# Shaping an antibody against a bacterial phosphatase

The target is a low molecular weight phosphatase family protein from Microbacteriaceae, possibly one domain of a longer chain.

Target sequence: MNILVVCTGNICRSPLAEQVLRERLAEAGVTATVESAGTRAMDGHEMTPQSADLARALGVSDTTHTARQITPALIEAADLVLVASRSHRREVVEEVPRAGRYTFTLRELARLIEAASADGTLDQAPLRASIDLVSEIAALRGAFPPPADPADDDIVDPYRREQSVYDEAGRLIDDSTRVIAAALAAAAPVAANRSDGV

The binder is an antibody Fv with heavy (VH) and light (VL) variable domains.

Starting design: VH: EVQLVQSGGGLVQPGRSLRLSCTASGFTFSRAIMSWVRQAPGKGLEWVGFIKSKAAGYTTEYAASVKGRFTISRDDSKSIAYLQMNSLKTEDTAVYYCTRFFMDEAYWGQGTLVTVSS VL: DVVMTQSPLSLPVTPGEPASISCRSSQSLEFEEGLNELDWYLQKPGQSPQLLIYLASKRASGVPDRFSGSGSGTDFTLKISRVEAEDVGVYYCMQGLFGVLVTFGPGTKVDIK

Predicted structure:
């Protein structure tokens, strides 16, 4: 499963989310490739020190990163695109219209997963694959009410801002990636359980 | 404390070459993008070019006015950025600054005067 | 290529009075809703330039609160609420930290009448 995480500069939000999500998926034994890119990337820059510090606080040991510009090829190669904001989603879908089926904001996807789980709509049984989860949630996008404030699906941009803005962005990323990683892990194929007990 | 200490200026004749040096301290030089900015006497600031980090392949960009004549390079082991100026013209006469633009901070060297005249 | 312009190019001021400098870019500098990559620099006589304002409106460390920046998109303004003698110098707007070529405005010389 190929996951692409997207923000504007690819130095604050998307590399943090990439690294945290990769760590959680690896801990859960989920096979996935997680990468990131920017819609207006600061090509060649590393993560900001504040984002690297947040990544380390969340358990990431290697914060190496080089910012890069998003391309249609990166979007097309992804099974799931996770963006920081609704405007990023619009840009991705304008570039590759079919990506609308697998592009979510981090907060939107986490919200839809939680709503579907609480409603009993989301089956976490071992017969579903991670890609099937993405398709199921995309089909449910219209089934749950949107947030009262549409900005509640966005992660605030901490670029060149105070530490408190970084901390908020970090909390939103942590909360969203935790929900997303748990759902992807629960949806992992369980062919090994077919030897069930006789 | 961040410091950018410059050297290498002087008087040169048109058509000749000169190399400016900028020695950096107080930050991780190998990860920084380094820029050069110049200011002709009585004129405004003009960006000259930059060099990216090793991770970005040391790529460079230049203002049109100097492209093909000037080369920016770096030595990460010594924390030095260089500006090689070839085929100098009288219009290249300026104070040259090395700079580091980073987030909410900007650092400028003390400036190095280059005078190109016969 | 982004073209930066400033108005006025020369601004004689009386100490204690307000001053206002305009900067215009040929392309929008807004990279996020409400966030604009536009910086202001002050070059005092005989000194290297120093950062005054970043993100169009945020004061750099140590900059007095009589300096304020505003604007979005292509139009930006630097204001000095009460000019002091130490504010004499040339003010430049700048763009380019977002992975593009750096461009300075032509500068506004602020001088005491």

The site is mostly loops, including the target's stretches from Arg40 to Glu46 and Asp157 to Glu162. Binder residues are marked VH or VL, and unmarked residues belong to the target. Numbering is sequential along each chain, not an antibody scheme. Every structure and binding outcome here is computed, not measured.

## 1. VH S53R

Problem: What does S53R, in CDR-H2, do to the starting design?

Solution: It brings a predicted gain. VH Ser53 only grazes Gly44, whereas arginine hydrogen-bonds to the backbones of Gly44 and His65 and lies against His45 and Glu46. Its length and multiple donors probably suit these exposed backbone groups. Elsewhere, VH Lys52 gains a salt bridge to Asp43, and VL Glu32 loses a hydrogen bond to His88. The mutation is kept.

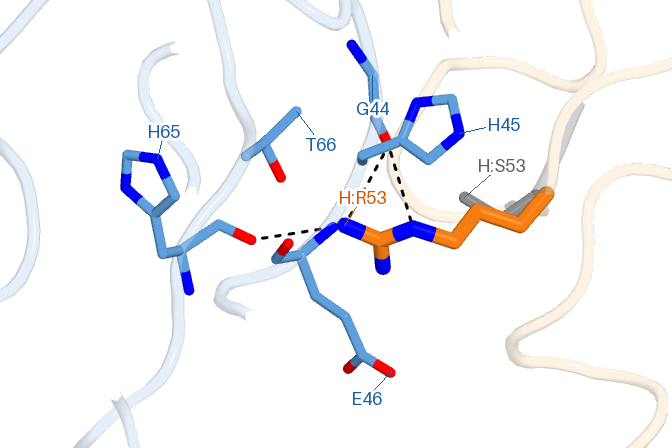
VH S53R, with the old side chain gray, the new one orange, and target Gly44, His45, Glu46, His65 and Thr66 blue. Only one of the repeated predictions is pictured each time, with dashes for its possible hydrogen bonds; only those that persist from model to model count as bonds in the text.

## 2. VL F31V

Problem: How does F31V, in CDR-L1, compare with the best design so far?

Solution: The predicted loss is large. VL Phe31 rests against Tyr159, and the valine candidate cannot be placed reliably. A short, branched side chain may be unable to replace the ring's broad surface. Phenylalanine stays.

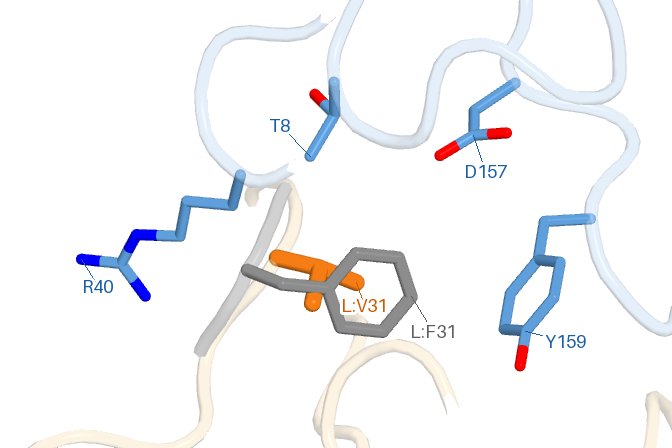
VL F31V beside target Thr8, Arg40, Asp157 and Tyr159.

## 3. VH A56G

Problem: What follows when A56G removes a methyl group from CDR-H2?

Solution: A large predicted loss follows. VH Ala56 sits against Gly44, while glycine leaves the docking uncertain. Losing that contact, loosening the loop, or both could be responsible. Alanine is retained.

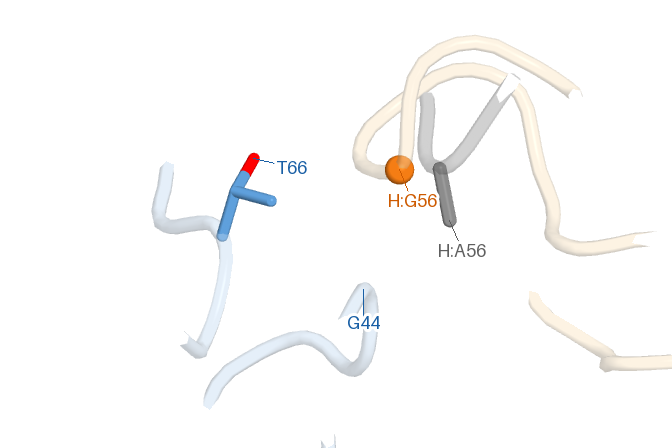
VH A56G near target Gly44 and Thr66.

## 4. VH I33Y

Problem: How does CDR-H1 respond to I33Y?

Solution: This candidate suffers a large predicted loss. VH Ile33 touches His45, but tyrosine yields no dependable model of the complex, so contacts cannot reveal the cause. The mutation is dropped.

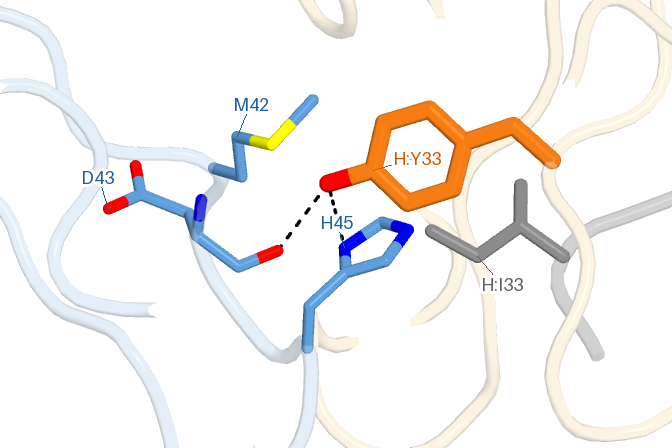
VH I33Y with target Met42, Asp43 and His45.

## 5. VH I33F

Problem: And what about I33F at the same position?

Solution: Here the predicted gain is large. VH Phe33 keeps the His45 contact and also covers Gly44, where the absence of a side chain can let a flat ring approach the backbone. VL Glu32 regains its bond to His88, and VL Lys58 no longer sits near the like-charged Arg161. Tyrosine differs only by a hydroxyl, which suggests that this spot lacks room or a partner for that group. This becomes the best design so far.

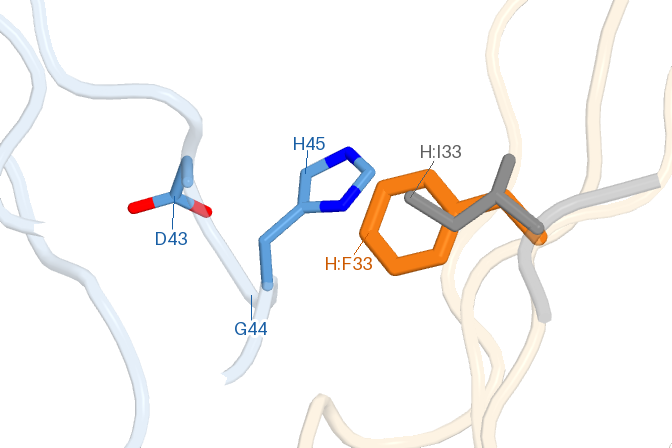
VH I33F against target Asp43, Gly44 and His45.

## 6. VH R53S

Problem: With VH Phe33 in place, what happens when R53S restores the original serine?

Solution: The reversal causes a large predicted loss. By now VH Arg53 bonds to Thr66 as well as the Gly44 and His65 backbones, and touches Glu46. Serine merely brushes Gly44, and VL Lys58 again approaches Arg161. The new ring apparently cannot stand in for arginine's network, so arginine stays.

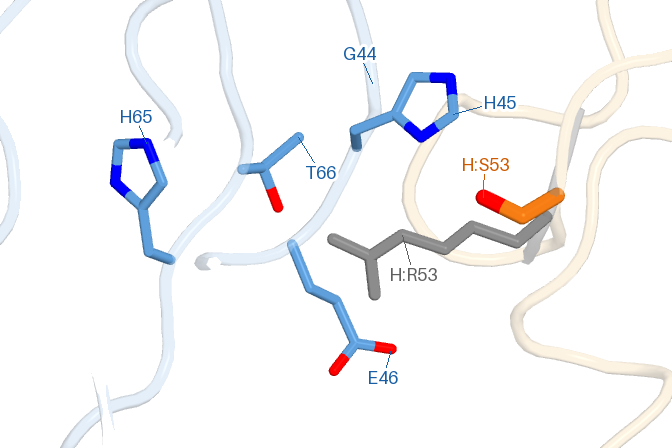
VH R53S with target Gly44, His45, Glu46, His65 and Thr66.

## 7. VL D39N

Problem: What is the effect of D39N, in CDR-L1?

Solution: The effect is a large predicted loss. VL Asp39 forms a salt bridge with Arg160, and with asparagine no convincing arrangement emerges. Because the two side chains are similar in size, the missing negative charge is the likely cause. Aspartate remains.

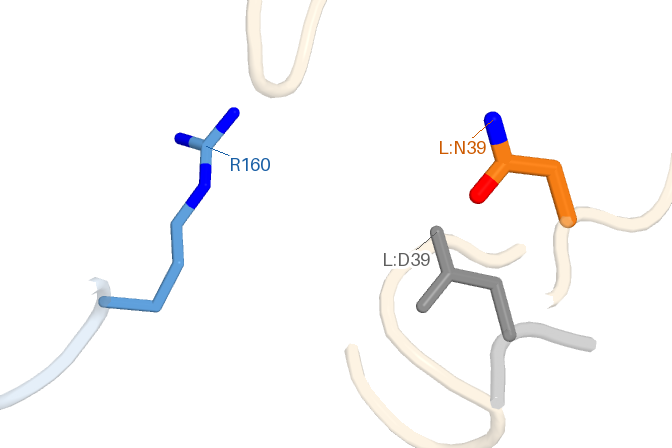
VL D39N beside target Arg160.

## 8. VH R53Y

Problem: How does R53Y fare in CDR-H2?

Solution: It produces a large predicted loss. VH Arg53 links Gly44, His65 and Thr66, whereas the tyrosine candidate has no trustworthy placement. A rigid ring with one hydroxyl probably cannot reproduce those bonds. The candidate is set aside.

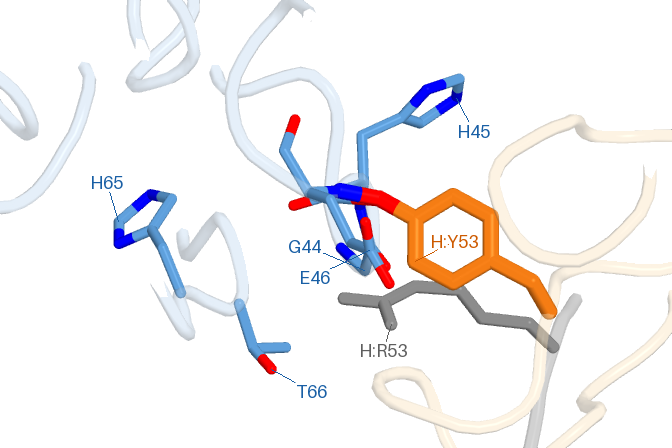
VH R53Y among target Gly44, His45, Glu46, His65 and Thr66.

## 9. VH F33V

Problem: Where does F33V leave the design?

Solution: It leaves a large predicted loss. VH Val33 still touches His45 but gives up Gly44, and a new contact between VH Lys52 and Asp43 does not compensate. Like isoleucine, valine seems too small to cover both residues. Phenylalanine keeps its place.

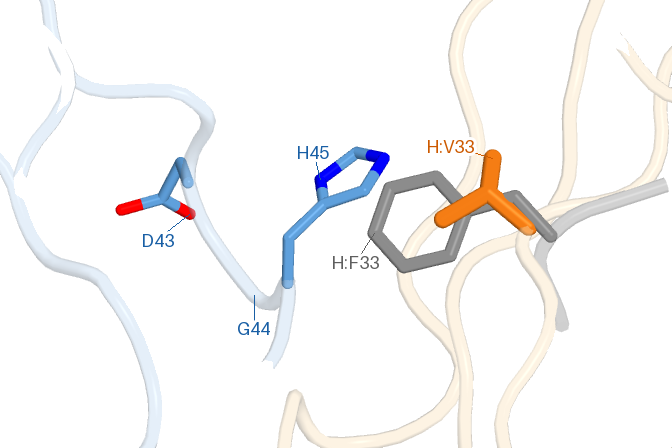
VH F33V near target Asp43, Gly44 and His45.

## 10. VH R53N

Problem: What comes of putting an amide in CDR-H2 with R53N?

Solution: The result is a large predicted loss. VH Asn53 touches Gly44 and bonds to its backbone, but misses Glu46, His65 and Thr66. The binder also shifts: VH Phe33 and VH Ala56 leave Gly44, and VH Lys52 loses its bond to the Asp43 backbone. New contacts, including a salt bridge from VL Glu33 to Arg86, do not make up the difference. Asparagine appears too short and is not adopted.

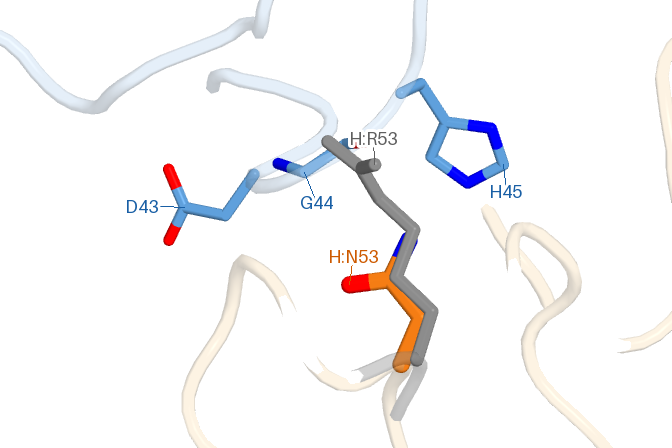
VH R53N, with the old binder laid onto the new pose, near target Asp43, Gly44 and His45.

## 11. VH M103N

Problem: What does M103N do in CDR-H3?

Solution: It delivers a predicted gain. VH Met103 lies against Thr48, Tyr159 and Arg160. Asparagine retains the Thr48 contact and the bond from its own backbone to Arg160, trading the other packing for a hydrogen bond to Gln50. VH Asp104 also bonds to Gln50, and VH Phe102 reaches Ile11 and Met42, although VH Lys52 loses its Asp43 backbone bond and VL Leu55 leaves Tyr159. A compact amide may suit this polar spot and let the loop settle. The mutation is carried forward.

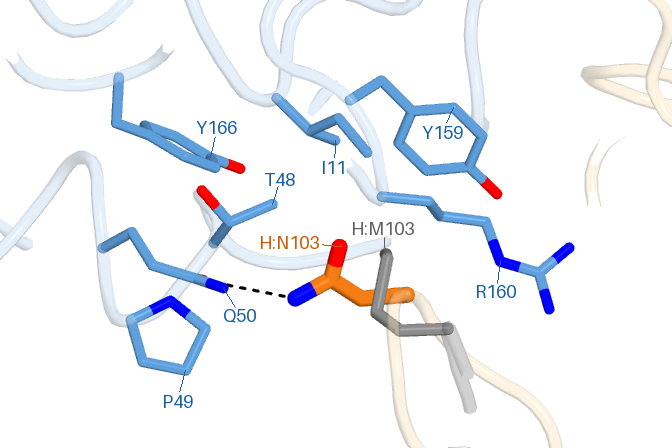
VH M103N with target Ile11, Thr48, Pro49, Gln50, Tyr159, Arg160 and Tyr166.

## 12. VH R100V

Problem: How does R100V, at the base of CDR-H3, change things?

Solution: A large predicted loss results. VH Arg100 only skims His45, and valine makes no lasting contact, so direct interactions explain little. However, VH Phe102 leaves Ile11, Met42 and His45, while VH Phe101 and VH Asp104 meet Arg160. Arginine may therefore support the loop's shape, and it stays.

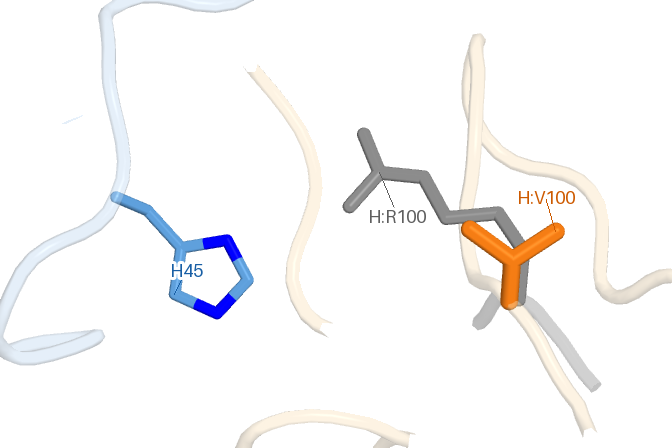
VH R100V near target His45.

## 13. VH R53H

Problem: What happens with histidine, through R53H?

Solution: The candidate shows a predicted loss, milder than those of the other replacements here. VH His53 keeps the bond to the Gly44 backbone but forfeits Glu46, His65 and Thr66. Limited reach is again the probable reason, and arginine is retained.

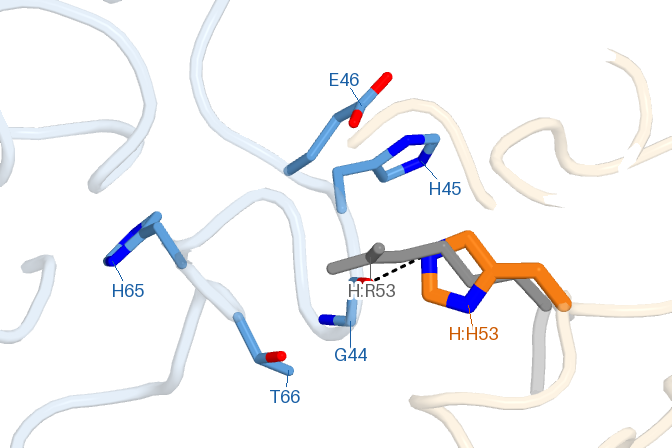
VH R53H beside target Gly44, His45, Glu46, His65 and Thr66.

## 14. VH F33D

Problem: What does F33D make of the CDR-H1 position?

Solution: The prediction is a large loss. VH Phe33 covers Gly44 and His45, while aspartate leaves the complex poorly defined. It removes the ring and may place negative charge uncomfortably near Asp43. The mutation is rejected.

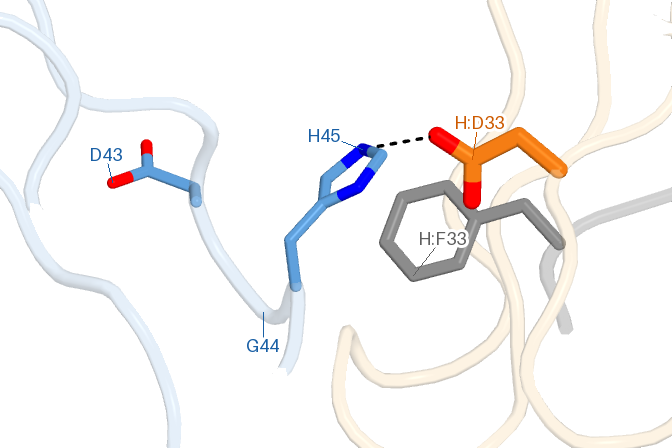
VH F33D with target Asp43, Gly44 and His45.

## What this target wants

The best design overall is candidate 11, carrying VH I33F+S53R+M103N. It has a confidently modelled interface and a large predicted gain over the start.

Final design: VH: EVQLVQSGGGLVQPGRSLRLSCTASGFTFSRAFMSWVRQAPGKGLEWVGFIKRKAAGYTTEYAASVKGRFTISRDDSKSIAYLQMNSLKTEDTAVYYCTRFFNDEAYWGQGTLVTVSS VL: DVVMTQSPLSLPVTPGEPASISCRSSQSLEFEEGLNELDWYLQKPGQSPQLLIYLASKRASGVPDRFSGSGSGTDFTLKISRVEAEDVGVYYCMQGLFGVLVTFGPGTKVDIK

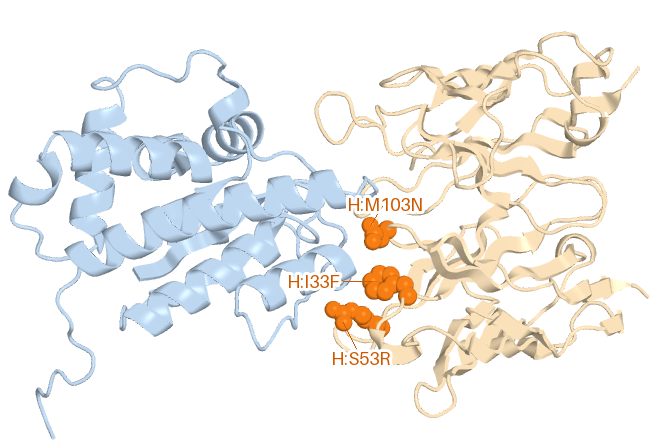
The whole final complex, with the target pale blue, the binder pale orange, and side chains that differ from the start as orange spheres.

Around the target's Gly44, the predictions favor a nonpolar ring at VH Phe33, a methyl at VH Ala56, and a long hydrogen-bond donor at VH Arg53 that also reaches His65 and Thr66. In CDR-H3 they favor a small amide at VH Asn103 facing Gln50, with VH Arg100 apparently helping VH Phe102 meet Ile11 and Met42.

In the light chain they favor an aromatic VL Phe31 against Tyr159 and an acidic VL Asp39 opposite Arg160. The modelled interface also includes VL Phe98 packing and salt bridges from VH Arg31, VH Lys52, VL Glu32, VL Glu37 and VL Lys58, though no candidate tests these directly.

The predictions argue against aliphatic, hydroxyl-bearing or acidic replacements for VH Phe33, and against shorter or aromatic replacements for VH Arg53. They also discourage shrinking VH Ala56 or VL Phe31, neutralizing VL Asp39, and treating VH Arg100 as dispensable because it has so little contact with the target.